# Refining a minibinder against a YqcC-like protein

The target was a YqcC-like domain-containing protein from Gammaproteobacteria.

Target sequence: MADINQRALALMGQIEMEMRLHRLWADTAPSDQALASVEPFAVDTLSFEQWVQFIYLPKLKVMLTLGQAPSNVCVCPMAEESWRHHGERLNPLLDLVADLDELLSGKRVRE

Starting binder sequence: MSQREVFVVVMRRRYRRLEKFLREKGIEISEEDFVEAVREFWREEQRKNPGSLSSIFAYASILSLGSLKKFLLALKRRLAR

Predicted structure:
Amino acid sequence: MADINQRALALMGQIEMEMRLHRLWADTAPSDQALASVEPFAVDTLSFEQWVQFIYLPKLKVMLTLGQAPSNVCVCPMAEESWRHHGERLNPLLDLVADLDELLSGKRVRE
Amino acid sequence: MSQREVFVVVMRRRYRRLEKFLREKGIEISEEDFVEAVREFWREEQRKNPGSLSSIFAYASILSLGSLKKFLLALKRRLAR
Repeated sequence: MADINQRALALMGQIEMEMRLHRLWADTAPSDQALASVEPFAVDTLSFEQWVQFIYLPKLKVMLTLGQAPSNVCVCPMAEESWRHHGERLNPLLDLVADLDELLSGKRVRE
Repeated sequence: MSQREVFVVVMRRRYRRLEKFLREKGIEISEEDFVEAVREFWREEQRKNPGSLSSIFAYASILSLGSLKKFLLALKRRLAR
């Protein structure tokens, strides 16, 4: 049985690759002020893809490295609604986000 | 649609998934009040040390039904005091 941390890191790498493919991965980080948002998903200062790239994935990587994988992870509903305007071409990316939710929480929330 | 509106839409869907739980626990809260209460709870949690295990709820778990049930039970206890 594969280590959950290794599987999570692999999914995170695939999410990065899909985000790059669809030009959702930025070359420049947001300001420190934007990153310090106290709002859920930094909805006041960041796009959803910025939140994934600059907050979610880095924090998750730290937690996995410390052997402290989070539970109850549920990001896919925000991804689905935030990226709905891209249509079906993002379905592979959304499936990866759902796979990561399922791996970490045991529950898949898609659709 | 703004990211804030996206969050509200998503939270309203979570509320509908919690209707049975709310009835079973006798928690009376409107959809609008639920969304605002979760947002206020998130802001309180976010002000804690972001690197702590308690802050992981603030990043990736706010939409999980388990986390929302814990929040609602805590809200019920606060109102009963």

All structures and binding outcomes here were predicted by computation, and none was measured.

## Helix 1 and the loop around target Glu39

The first mutant was V6A+V9A. In binder helix 1, Val6 had rested against target Met78, Glu81 and Ser82, and Val9 against Glu81. Grafting these swaps onto the starting design, the incumbent, loosened its predicted grip. Both alanines reached only Glu81, suggesting that methyl groups covered this target helix too thinly.

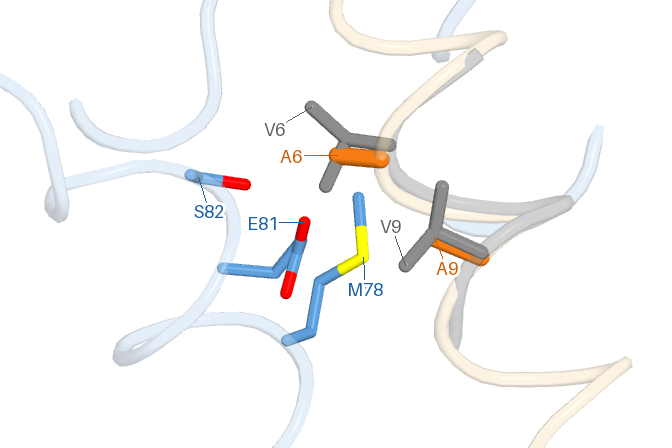
V6A+V9A beside target Met78, Glu81 and Ser82, with old side chains gray, new ones orange and target residues blue. Throughout, dashed lines are the polar contacts of just the one model drawn; some don't hold up in repeat predictions, and the text doesn't count them.

In R43M+L63K, binder Arg43 had touched target Val38 and formed a salt bridge with Glu39, while Leu63 had lain against target Phe41, Cys74, Pro77 and Met78. The modelled grip loosened. Met43 kept only Val38, and Lys63 found no steady partner. Losing the charge pair or bringing a charge to a nonpolar patch could each have been costly.

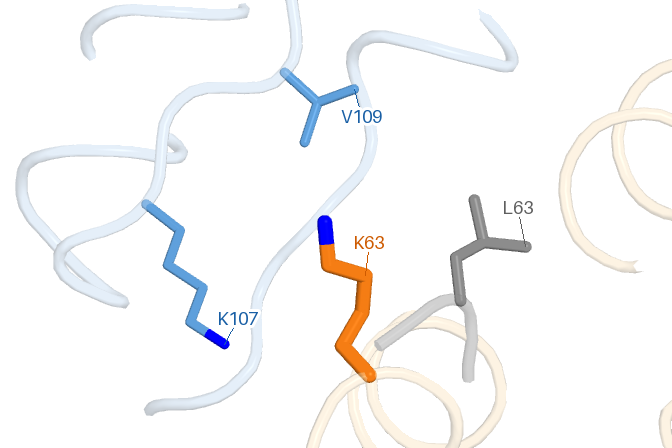
L63K with target Lys107 and Val109, the old binder superimposed on the new pose.

R4K+R39H replaced binder arginines that both paired with target Glu39, with Arg4 also touching Val43 and Arg39 touching Pro40. Recognition was predicted to deteriorate. Lys4 lay against target Val43 and Asp44, while His39 kept Pro40 and hydrogen-bonded to Glu39. A mostly neutral histidine may have suited that carboxylate less well.

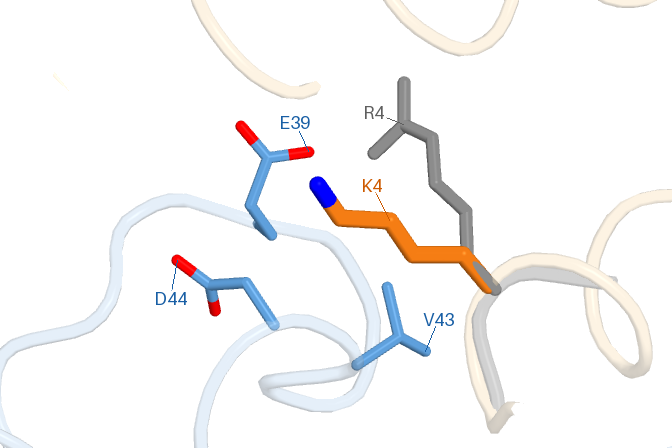
R4K near target Glu39, Val43 and Asp44.

Q3V+V6H altered Val6 along with binder Gln3, which had contacted target Val43, Ser47 and Phe48 and hydrogen-bonded to Ser82. Computed engagement fell below the incumbent's. Val3 lost Phe48 and the hydrogen bond, and His6 lacked the old contact with target Met78, so reduced nonpolar burial was a plausible cause.

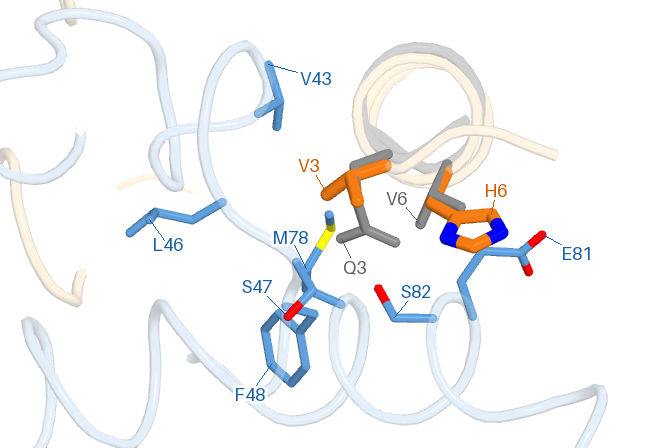
Q3V+V6H among target Val43, Ser47, Phe48, Met78, Glu81 and Ser82.

R43E+S61L reversed the charge of Arg43, a partner of target Glu39, and enlarged binder Ser61, which sat against target Asn72. Binding was expected to decrease. Leu61 still met Asn72, but Glu43 now placed a negative charge near Glu39, where repulsion probably replaced attraction.

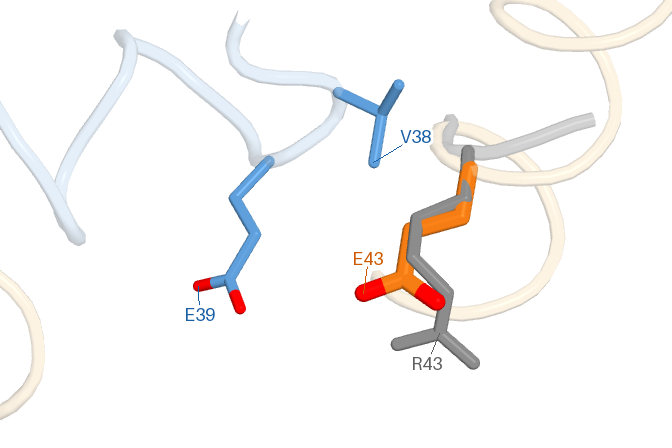
R43E beside target Val38 and Glu39.

V9A+W42L shortened Val9, next to target Glu81, and replaced binder Trp42, which had covered target Glu39 and Pro40 and hydrogen-bonded to the backbone of Val38 and Glu39. The result was a weaker predicted binder. Ala9 retained Glu81, while Leu42 touched only Pro40. New salt bridges to target Glu111 appeared elsewhere, and the contacts did not settle which swap was responsible.

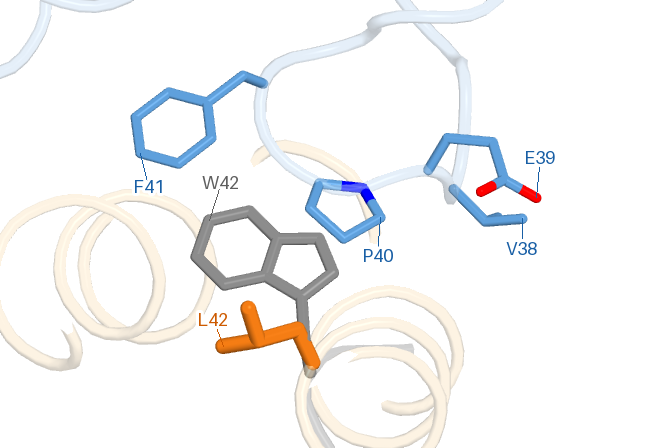
W42L against target Val38, Glu39, Pro40 and Phe41.

Q3M+F41Y changed Gln3, the hydrogen-bond partner of target Ser82, and the binder's own Phe41, which had no stable target contact. These swaps left the predicted grip about unchanged, and the incumbent stayed. Tyr41 remained uninvolved. Met3 gave up the hydrogen bond but kept target Val43 and Phe48, suggesting that a long nonpolar chain could stand in for glutamine.

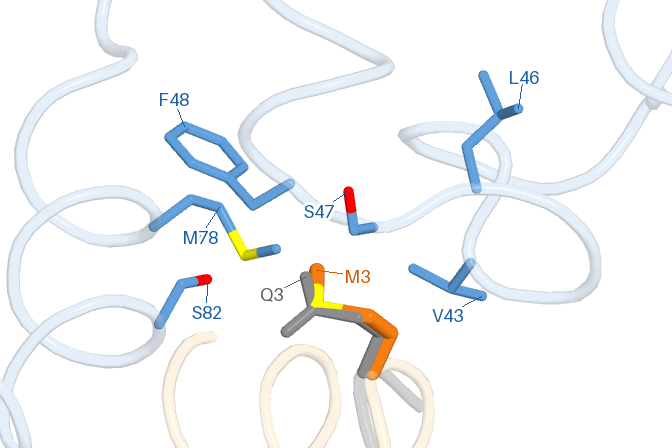
Q3M with target Val43, Ser47, Phe48 and Ser82.

## The surface around target Phe41, Cys74 and Met78

In F7L+G51I, binder Phe7 had nestled against target Pro40, Phe41 and Met78, while Gly51 lay in a loop without lasting contact. The computed grip slackened. Leu7 kept those partners and added Val43, and Ile51 gained none. The contacts did not explain the decline, although aromatic shape or glycine's flexibility might have mattered.

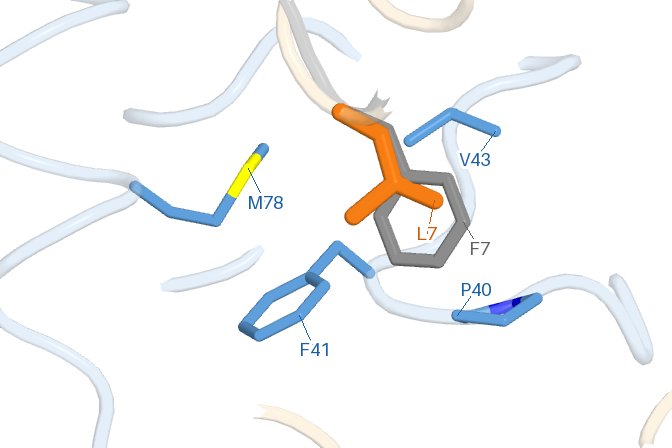
F7L among target Pro40, Phe41, Val43 and Met78.

R4I+V10L replaced Arg4, which met target Glu39 and Val43, and binder Val10, which met target Pro77, Met78 and Glu81. Modelled recognition deteriorated. Ile4 touched Val43 and Asp44, and Leu10 kept valine's partners. However, binder Val6, Phe7 and Val9 all lost contacts, as though the larger leucine had propped helix 1 away.

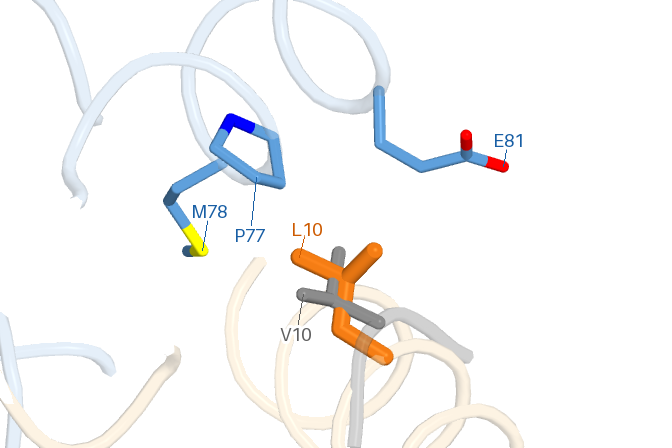
V10L facing target Pro77, Met78 and Glu81.

R39N+S61I exchanged Arg39, which engaged target Glu39 and Pro40, and Ser61, beside target Asn72. The predicted effect was reduced engagement. Ile61 remained on Asn72, whereas Asn39 only grazed Pro40. As with histidine, the missing salt bridge was a likely contributor, though neither mutant isolated position 39.

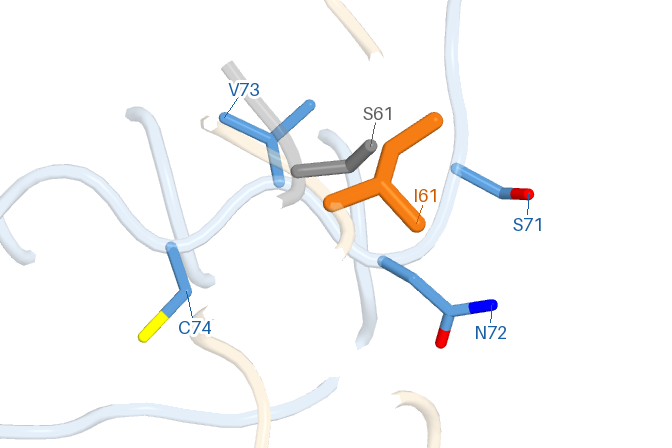
S61I alongside target Ser71, Asn72, Val73 and Cys74.

V10I+A60H enlarged Val10, on the target's Met78 helix, and binder Ala60, which had fitted against target Tyr56 and Val73 and shared a backbone hydrogen bond with Cys74. Binding was expected to fall sharply. Ile10 kept the same partners, but His60 lost all of alanine's and met target Trp51 instead. The ring was probably too bulky for close backbone approach, although Ile10 may have contributed.

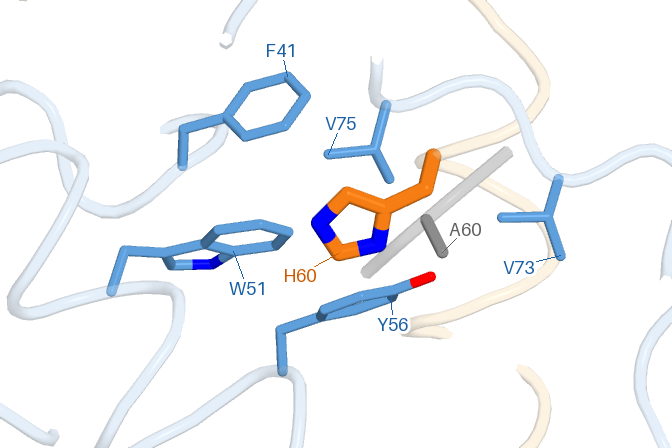
A60H near target Phe41, Trp51, Tyr56 and Val73.

I62Y+L63A changed binder Ile62, on target Pro40 and Phe41, and Leu63, on target Phe41, Cys74, Pro77 and Met78. The binder ended up weaker in the prediction. Tyr62 made no consistent contact and Ala63 reached only Cys74, which presumably left this hydrophobic patch poorly covered.

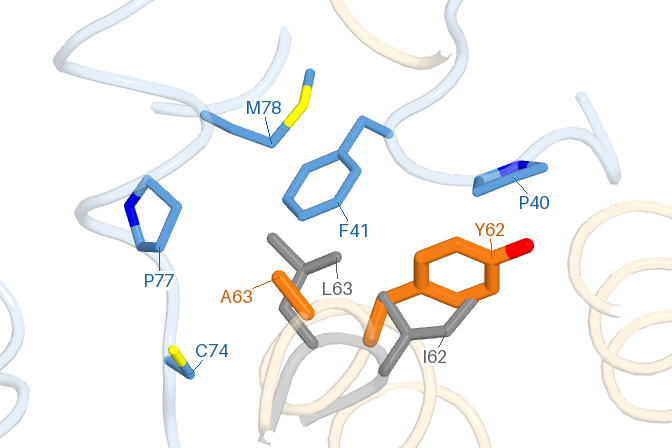
I62Y+L63A with target Pro40, Phe41, Cys74, Pro77 and Met78.

Q3M+G66D altered Gln3, near target Val43, Ser47, Phe48 and Ser82, and Gly66 in binder helix 4, which had no steady partner. Grafting them onto the incumbent left its modelled grip much the same, and neither was kept. Met3 again held Val43 and Phe48, while Asp66 merely brushed target Asn72 and Lys107. Binder Arg4 lost its salt bridge, as it had in Q3M+F41Y, suggesting that this bridge was dispensable.

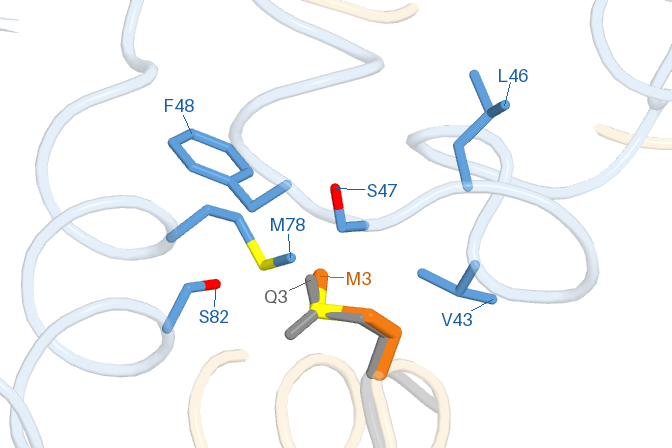
Q3M amid target Val43, Phe48, Met78 and Ser82.

## Helix 3 and the surrounding contacts

F57R+Y59Q replaced two aromatics in binder helix 3. Phe57 had lacked a stable contact, and Tyr59 had leaned on target Ile55 and Lys59. The predicted grip tightened, and this mutant became the incumbent. Arg57 lay against target Met63 and hydrogen-bonded to the Gln68 backbone. Gln59 hydrogen-bonded to target Trp51 and the Phe41 backbone. Flexible polar side chains apparently satisfied groups that the rings had not, though their separate contributions were unresolved.

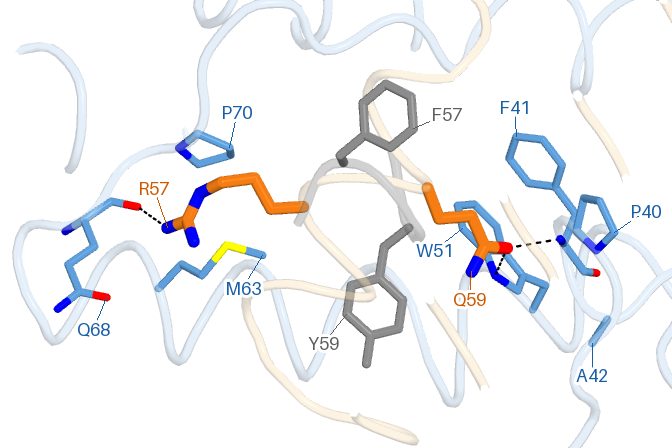
F57R+Y59Q with target Phe41, Trp51, Met63 and Gln68.

Q3M+W42L was built on this new incumbent, where Gln3 still bonded to target Ser82 and Trp42 to the backbone of target Val38 and Glu39. Recognition was predicted to improve, and both swaps were carried forward. Met3 contacted target Val43, Ser47 and Phe48, and Leu42 touched Pro40. Binder Arg47 and Gln59 newly reached target Val38 and Pro40, respectively. Neither swap had been part of an improvement before, so the benefit probably depended on their pairing or on the remodelled helix 3.

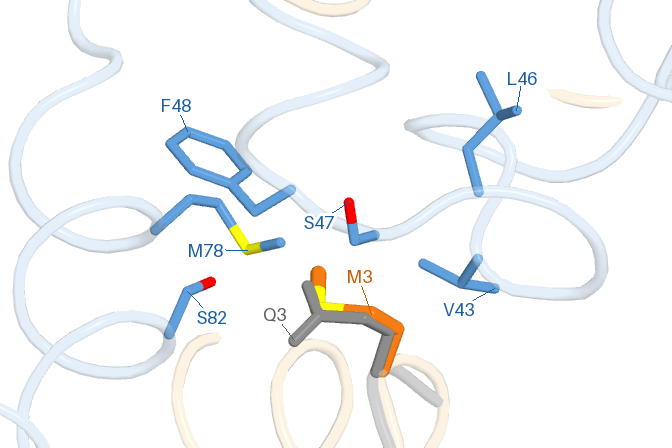
Q3M beside target Val43, Leu46, Ser47 and Phe48.

In M1E+L63A, binder Met1 had only skimmed target Glu81, and Leu63 by now touched just target Cys74. Computed engagement was comparable to that of the incumbent, which stayed. Glu1 brought a like charge near Glu81, while Ala63 met Cys74 and Pro77. With leucine already covering less of the target, trimming it seemingly cost little.

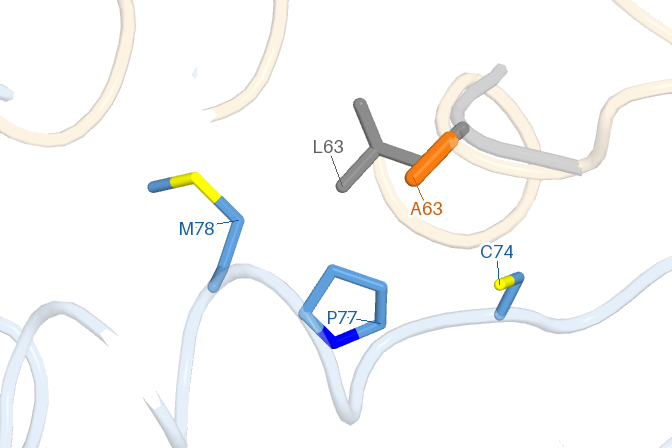
L63A against target Cys74, Pro77 and Met78.

V10L+Q59Y enlarged Val10, on target Pro77, Met78 and Glu81, and restored tyrosine in place of Gln59, which had bonded to target Phe41 and Trp51. Binding was expected to drop far below the incumbent's. Tyr59 touched target Pro40, Phe41 and Trp51 without those hydrogen bonds. Leu10 kept its partners while other helix 1 contacts again fell away. Lost polar bonds and crowding were both plausible causes.

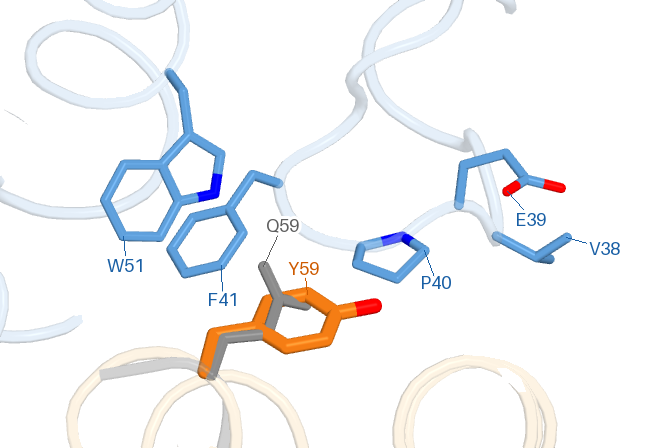
Q59Y near target Pro40, Phe41 and Trp51.

L53V+S61Q changed binder Leu53, on target Lys59, Val62 and Met63, and Ser61, on target Asn72. The mutant was predicted to bind much like the incumbent and was not adopted. Val53 preserved leucine's contacts, and Gln61 traded Asn72 for a hydrogen bond to the target Ser71 backbone, apparently an even exchange.

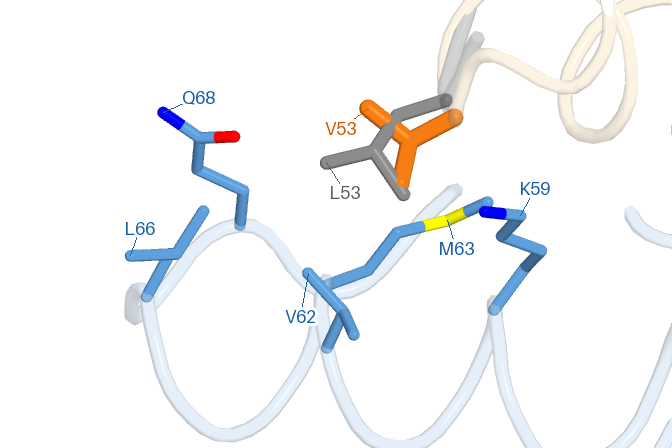
L53V facing target Lys59, Val62 and Met63.

## The whole interface

The best design carried Q3M+W42L+F57R+Y59Q. Its interface was modelled with confidence, and it was predicted to bind far better than the starting design.

Final binder sequence: MSMREVFVVVMRRRYRRLEKFLREKGIEISEEDFVEAVREFLREEQRKNPGSLSSIRAQASILSLGSLKKFLLALKRRLAR

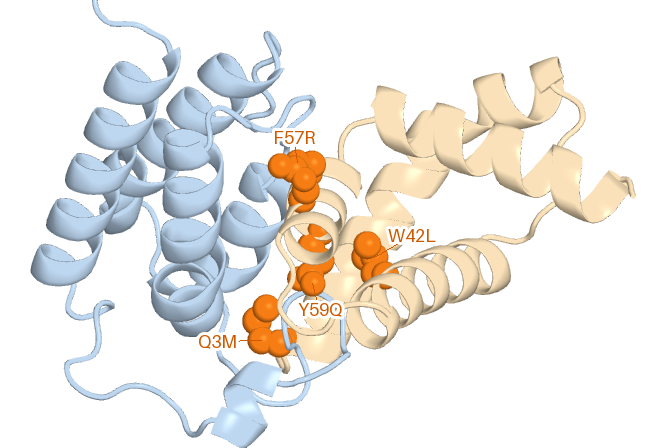
The final complex, with the target pale blue, the binder pale orange and side chains that differ from the start as orange spheres.

Because swaps came in pairs, preferences at single positions remained inferences. On binder helix 1, the predictions favored a long side chain such as methionine at position 3 to reach target Phe48, phenylalanine at 7 over target Pro40 and Phe41, and valines at 6, 9 and 10 along the helix bearing target Met78 and Glu81. On helix 2, they favored arginines at 39 and 43 for target Glu39, with leucine at 42 only alongside the other retained swaps.

On helix 3, they favored an aliphatic residue at 53, arginine at 57 and glutamine at 59 for hydrogen bonds to the target backbone and Trp51, and a small alanine at 60 beside target Cys74. They disfavored designs with extra bulk at binder positions 10 or 60, tyrosine at 59 or 62, branched hydrophobic residues at 61, lysine at 63, or loss of positive charge at 39 or 43.